# Interface edits in a minibinder against a heavy metal-binding domain-containing protein

The binder covers a mixed surface on a heavy metal-binding domain-containing protein from Eubacteriales: stretches of strand, one face of a helix bearing charged side chains, and two loops rich in glycine and methionine. The binder itself is a helical minibinder of 94 residues.

Target sequence: MIITTTLSVEGRTISEYLGIVSAAQVMVMPGGNKGVQRGWQAGVDGATEILLQQAASLGADAVVGVSYTPFGMNICATGTAVRLI

Starting design: SKEEKESGKKVEKILEDLPKNDRDNVRDFLKDLKDGDPEVSDENKEKAIKEGREGIAENEKYFDSLSKAGQKKFLAVKRVYLVLIRMMKRKLAQ

Backbone model:
Amino acid sequence: MIITTTLSVEGRTISEYLGIVSAAQVMVMPGGNKGVQRGWQAGVDGATEILLQQAASLGADAVVGVSYTPFGMNICATGTAVRLI
Amino acid sequence: SKEEKESGKKVEKILEDLPKNDRDNVRDFLKDLKDGDPEVSDENKEKAIKEGREGIAENEKYFDSLSKAGQKKFLAVKRVYLVLIRMMKRKLAQ
């Protein structure tokens, strides 16, 4: 399954909008610049996995318009599940 | 110190409940804390303690709305942070 921050997938056409997918993931950021960066990356990876699982349950080919927003110790992710042709 | 070694053993046991990237991040932090790395300054310790307590409180507010996997991860993260906060406070007192 394709996942992207862009509103479209290059070379493909969105045939159906299936809905919004979202995730929240607690991050482990034990201080220092290295700890924050690693915690952020692990949070992105975990939230992305949840988005992909939700999109798969909707029968999607891609998740477009993905964004990641920190909120305290959490990372929140949103995107739009779509079908492609 | 003896307290630092015992806290480190508690963290390692709790880490078994976390994904690999989170485990590696906590281990790297523990090494930096033990070694006195400039990345773990007194300012960064104080900030991490404050943000950790605030983050735990916020996540407890939304606990019931998390998935079962999310609830399990939060409980492990909370346990890790409580030990890390104790360790950082001891270092600040030195």

All structures and effects on binding are computed rather than measured, and reflect how a structure prediction model judges the interface. Each variant is made from the best design so far, called the incumbent, and compared with it.

## N25F

Binder N25, in helix 2, becomes phenylalanine. Its original contacts are unknown because the starting design cannot be placed reliably on the target. In predicted binding, the advantage goes to the incumbent. The variant's placement is also uncertain, so no contact explains the loss.

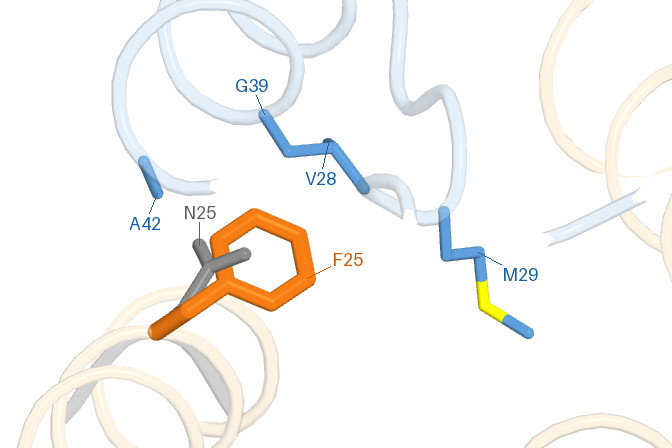
N25F near target V28, M29, G39 and A42, with the old binder laid onto the new pose; close-ups show the old side chain gray, the new one orange and target residues blue. In every panel, a dashed line is a polar contact in that particular model; the discussion ignores those that don't recur across predictions.

## E39S

Serine replaces binder E39, a loop residue with no dependable contacts yet. In this binder, E39S is predicted to reduce binding and is set aside. The pose remains unresolved, although the loss may reflect a preference for an acidic side chain here.

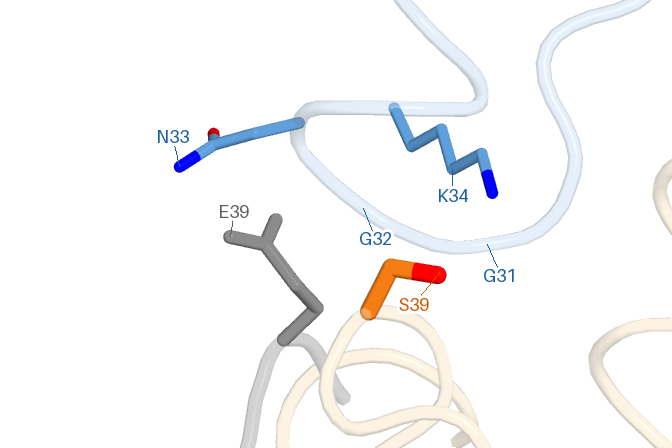
E39S beside target G31, G32, N33 and K34.

## G70N

Binder G70, in helix 4 and likewise without assignable contacts, becomes asparagine. The G70N variant gains predicted affinity and becomes the incumbent. The binder now has a credible pose, with N70 hydrogen-bonded to the backbone of target A24. An amide can pair with exposed strand backbone, and replacing glycine may also steady the helix.

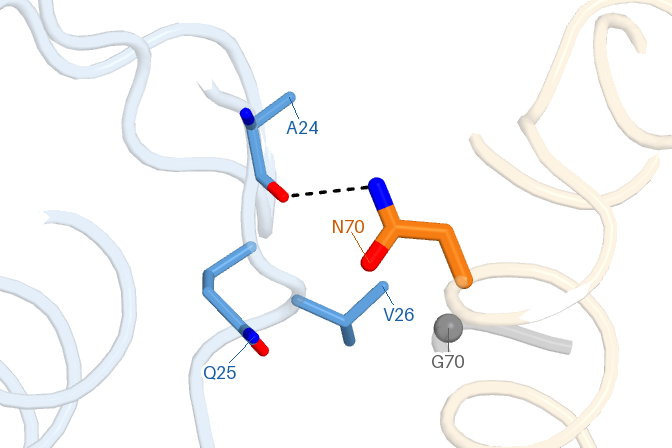
G70N with target A24, Q25 and V26.

## N21K

Lysine replaces binder N21, which rests against target A42 from helix 2 and hydrogen-bonds to target D45. Relative to the incumbent, N21K makes the modelled interaction stronger, and it is carried forward. K21 still meets target A42 and forms a salt bridge with target D45. Elsewhere, binder Y62 gains packing against target F71, while binder D28 loses its packing against target R38. The benefit could come from lysine's length and polarity or from these shifts, and need not come from the bridge.

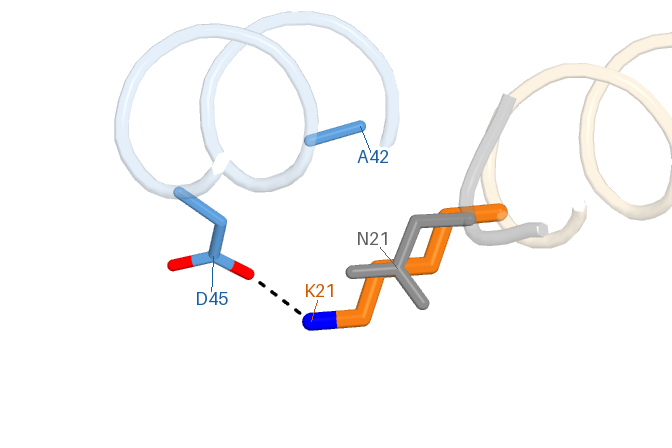
N21K with target A42 and D45.

## K21F

Binder K21, the partner of target A42 and D45, becomes phenylalanine. According to the prediction, K21F makes the binder far worse at holding the target, so lysine stays. No reliable pose survives. A rigid, nonpolar ring is probably a poor neighbor for the target's carboxylate.

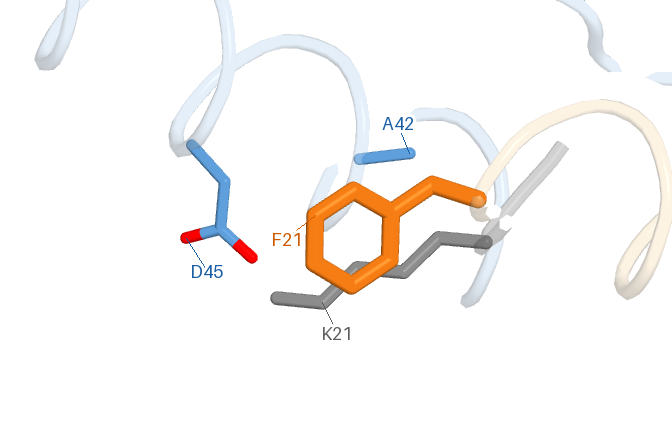
K21F with target A42 and D45.

## E58I

Isoleucine replaces binder E58, a helix 3 residue that only grazes target F71 and G72. The computed verdict is that the edit stabilizes binding, and the variant becomes the incumbent. I58 packs against both residues, suggesting that this aromatic patch prefers hydrocarbon to a charged group.

Elsewhere, binder V26 meets target P30, and binder N70 bonds to the backbone of target V26. Binder Y81 shifts from target V28 to M29, and binder V77 leaves target V26.

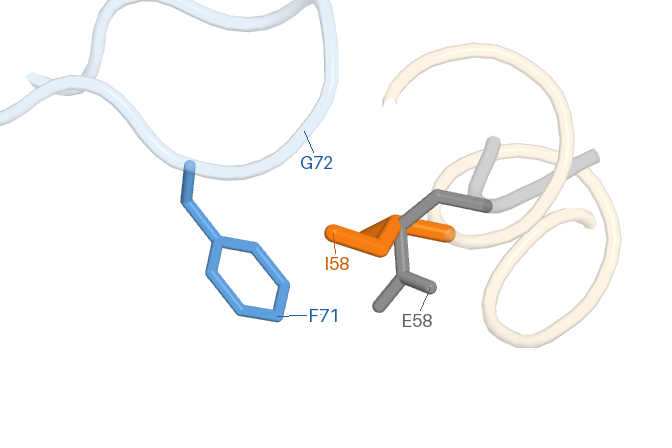
E58I beside target F71 and G72.

## G55I

Binder G55, also in helix 3 and in light contact with target G72 and M73, becomes isoleucine. Predicted binding favors the incumbent by a wide margin. I55 does pack against both residues, but binder V26 loses target P30 and binder N44 loses target G32. The added bulk may wedge the binder away from that second loop.

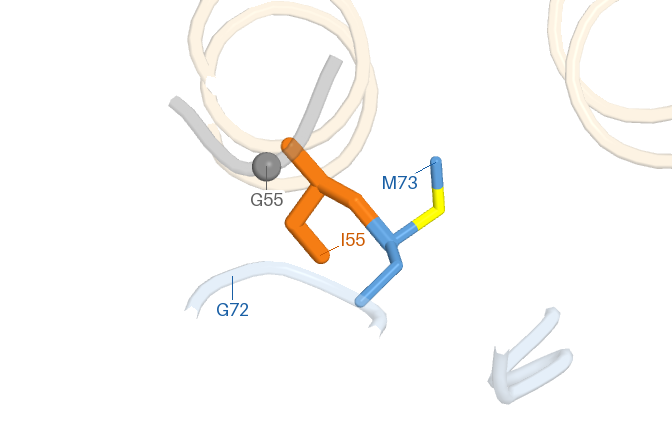
G55I beside target G72 and M73.

## V26I

Binder V26, which lies against target P30 from helix 2, is enlarged to isoleucine. The edit does not appreciably alter predicted binding, and the incumbent stands. Binder I26 touches target V28 instead, apparently trading one nonpolar contact for another of similar worth.

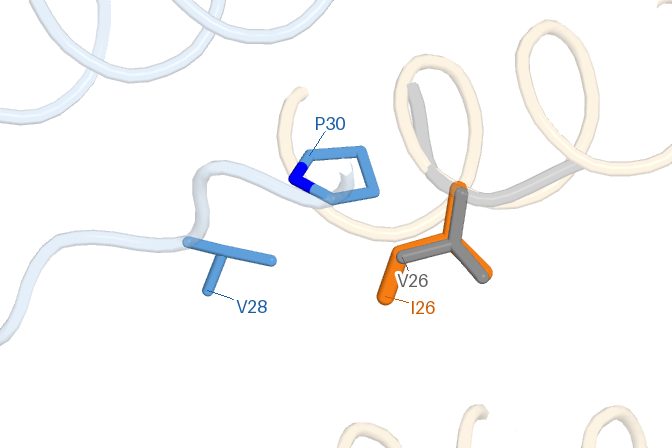
Binder edit V26I with target V28 and P30.

## D22E

Glutamate lengthens binder D22, a helix 2 residue packed against target V28. The D22E variant roughly keeps its predicted affinity and is not adopted. E22 retains that contact, while changes elsewhere seem to cancel. Binder I56 and V77 gain packing against target M73 and V26, respectively. Binder K21 leaves target A42, and hydrogen bonds disappear from binder N25 to the target V28 backbone and from binder K73 to target Q25.

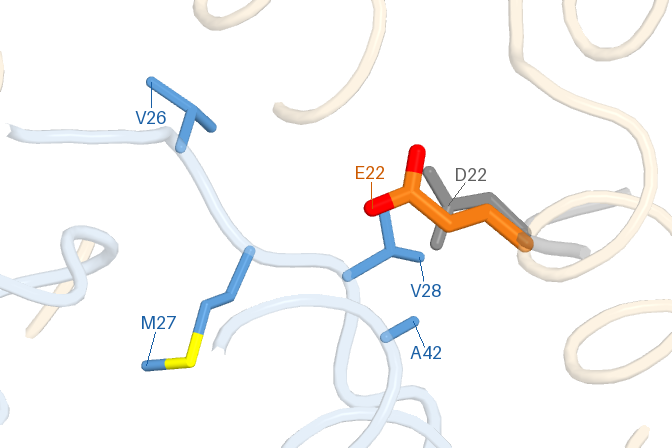
D22E with target V26, M27, V28 and A42.

## N44D

Binder N44, in helix 3 and touching target G32, becomes aspartate. Relative to the incumbent, the modelled interaction is neither clearly stronger nor weaker, so asparagine stays. D44 keeps the contact, which plausibly depends more on shape than on charge. Binder V77 gains target V26, while binder V26 loses target P30 and binder E39 loses its bonds to the backbone of target N33 and K34.

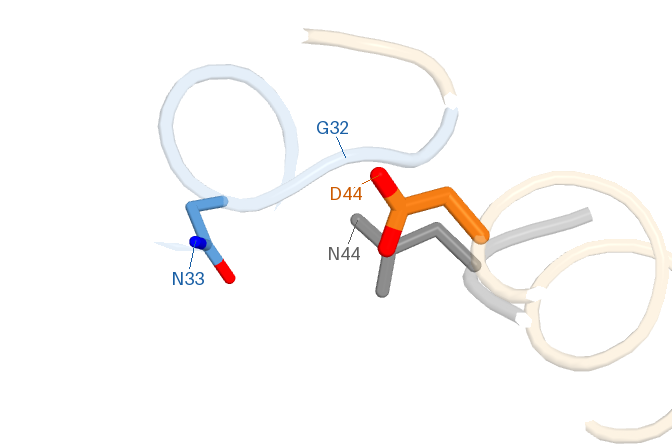
N44D near target G32 and N33.

## K21E

This edit reverses the charge of binder K21, which contacts target A42 and forms a salt bridge with target D45. According to the prediction, the binder is about as good at holding the target as before, and lysine is retained. E21 puts a like charge near target D45, while binder V77 gains contact with target V26. The salt bridge therefore appears dispensable. Given the poorer results with asparagine and phenylalanine, a long, flexible, hydrophilic side chain may matter more than the sign of its charge.

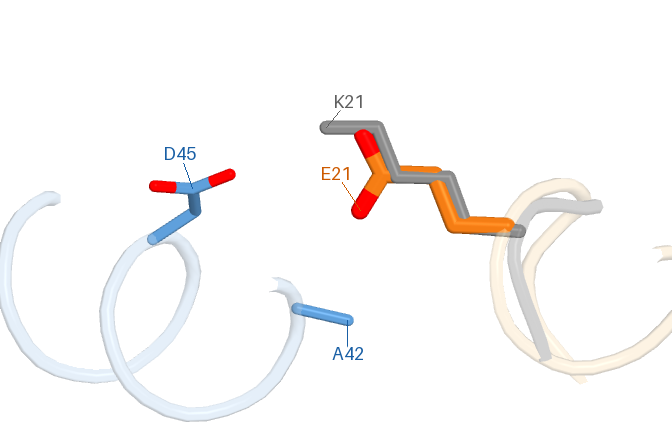
K21E with target A42 and D45.

## N25L

Leucine replaces binder N25, which now hydrogen-bonds to the backbone of target V28 and G35 and packs against target P30, G35 and R38. The edit is computed to destabilize binding and is dropped. L25 keeps only the packing against target P30 and R38. Binder K21, V26 and Y81 also lose their packing against target A42, P30 and M29, respectively. Neither leucine nor the earlier phenylalanine can supply the amide's hydrogen bonds, which likely explains both losses.

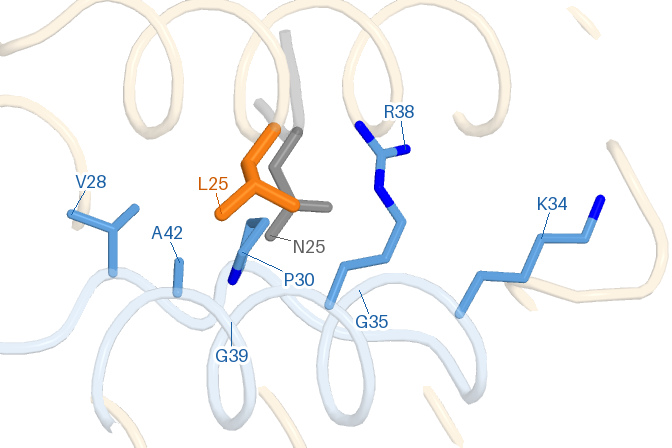
N25L among target V28, P30, K34, G35, R38, G39 and A42.

## N59W

Binder N59, in helix 3, becomes tryptophan. The asparagine packs against target M73 and hydrogen-bonds to its backbone and to target N74. In predicted binding, the incumbent has a large advantage. The variant cannot be positioned with confidence, presumably because the bulky indole neither fits the space nor reproduces the bonds.

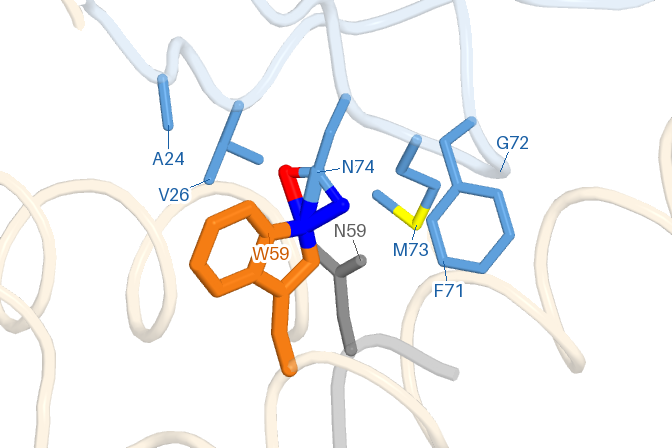
N59W with target A24, V26, F71, G72, M73 and N74.

## E39D

Aspartate shortens binder E39, which now lies against target N33 and K34 and bonds to their backbone. In this binder, E39D boosts predicted binding and is carried forward. D39 preserves those contacts, adding packing against target G32 and a hydrogen bond to the side chain of target N33. The shorter acid probably fits this turn more closely. Meanwhile, binder V77 gains target V26, and binder V26 loses target P30.

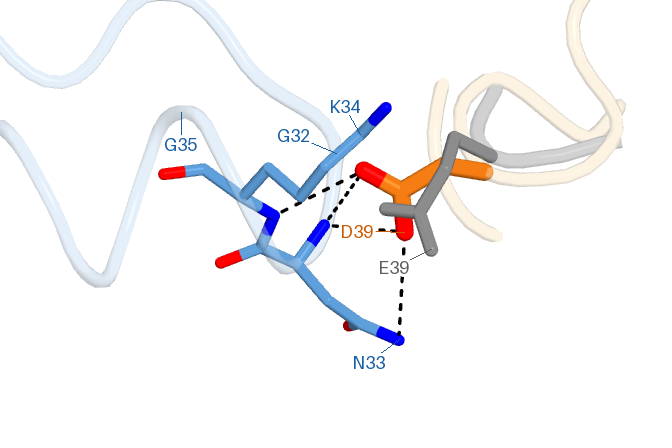
E39D beside target G32, N33, K34 and G35.

## D39A

Alanine replaces binder D39, which touches target G32 and hydrogen-bonds to target N33 and K34. The D39A variant loses predicted affinity, so aspartate remains. A39 merely brushes target G32 and N33. Together with the serine result, this suggests that the position needs a carboxylate, a group well suited to the backbone amides at the start of a target helix.

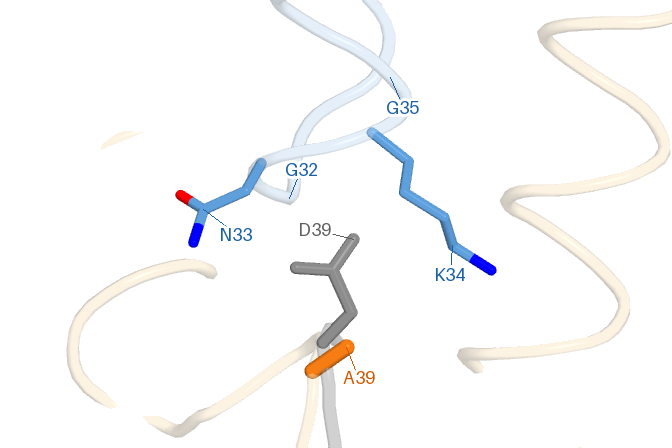
D39A beside target G32, N33, K34 and G35.

## V77I

Binder V77, in helix 4 and nestled among target V26, V28 and M73, becomes isoleucine. Relative to the incumbent, V77I makes the predicted interaction weaker, and valine is kept. I77 touches the same residues, but binder K73 loses its hydrogen bond to target Q25. Extra volume in an already filled site may nudge the helix aside.

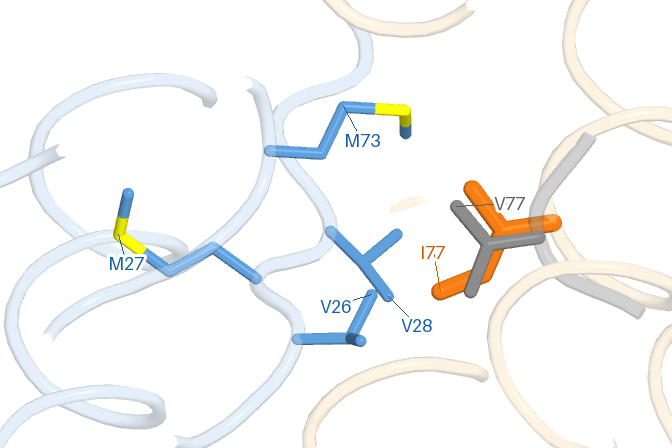
V77I with target V26, M27, V28 and M73.

## N21K/E39D/E58I/G70N

The best design of the series carries N21K/E39D/E58I/G70N. Its predicted binding is far better than that of the starting design, and its interface is modelled with confidence.

Final sequence: SKEEKESGKKVEKILEDLPKKDRDNVRDFLKDLKDGDPDVSDENKEKAIKEGREGIAINEKYFDSLSKANQKKFLAVKRVYLVLIRMMKRKLAQ

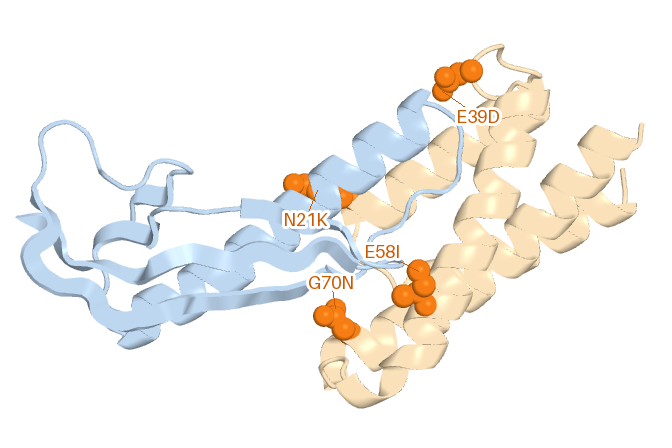
The final complex, with the target pale blue, the binder pale orange and the side chains of N21K/E39D/E58I/G70N as orange spheres.

## What the predictions favor

Against this target, the predictions favor short polar side chains that hydrogen-bond to exposed backbone. Binder N25 engages target V28 and G35, binder D39 engages target N33 and K34, binder N59 engages target M73, and binder N70 engages target A24 and V26.

Nonpolar packing complements these anchors when the size fits, with isoleucine at binder position 58 against target F71 and valine at 77 against target V26, V28 and M73. Binder position 21 appears to suit a long, charged residue of either sign. The model also places binder F29 and L84 against target P30, binder I56, F74 and Y81 around target M73, and binder D28, D32 and D37 in salt bridges with target R38 or K34, although no variant tests these positions.

The predictions disfavor hydrophobic replacements for the amides at binder positions 25 and 59, loss of the acid at 39, phenylalanine at 21, and added bulk at 55 or 77. Conservative edits at binder positions 22, 26 and 44 make little predicted difference.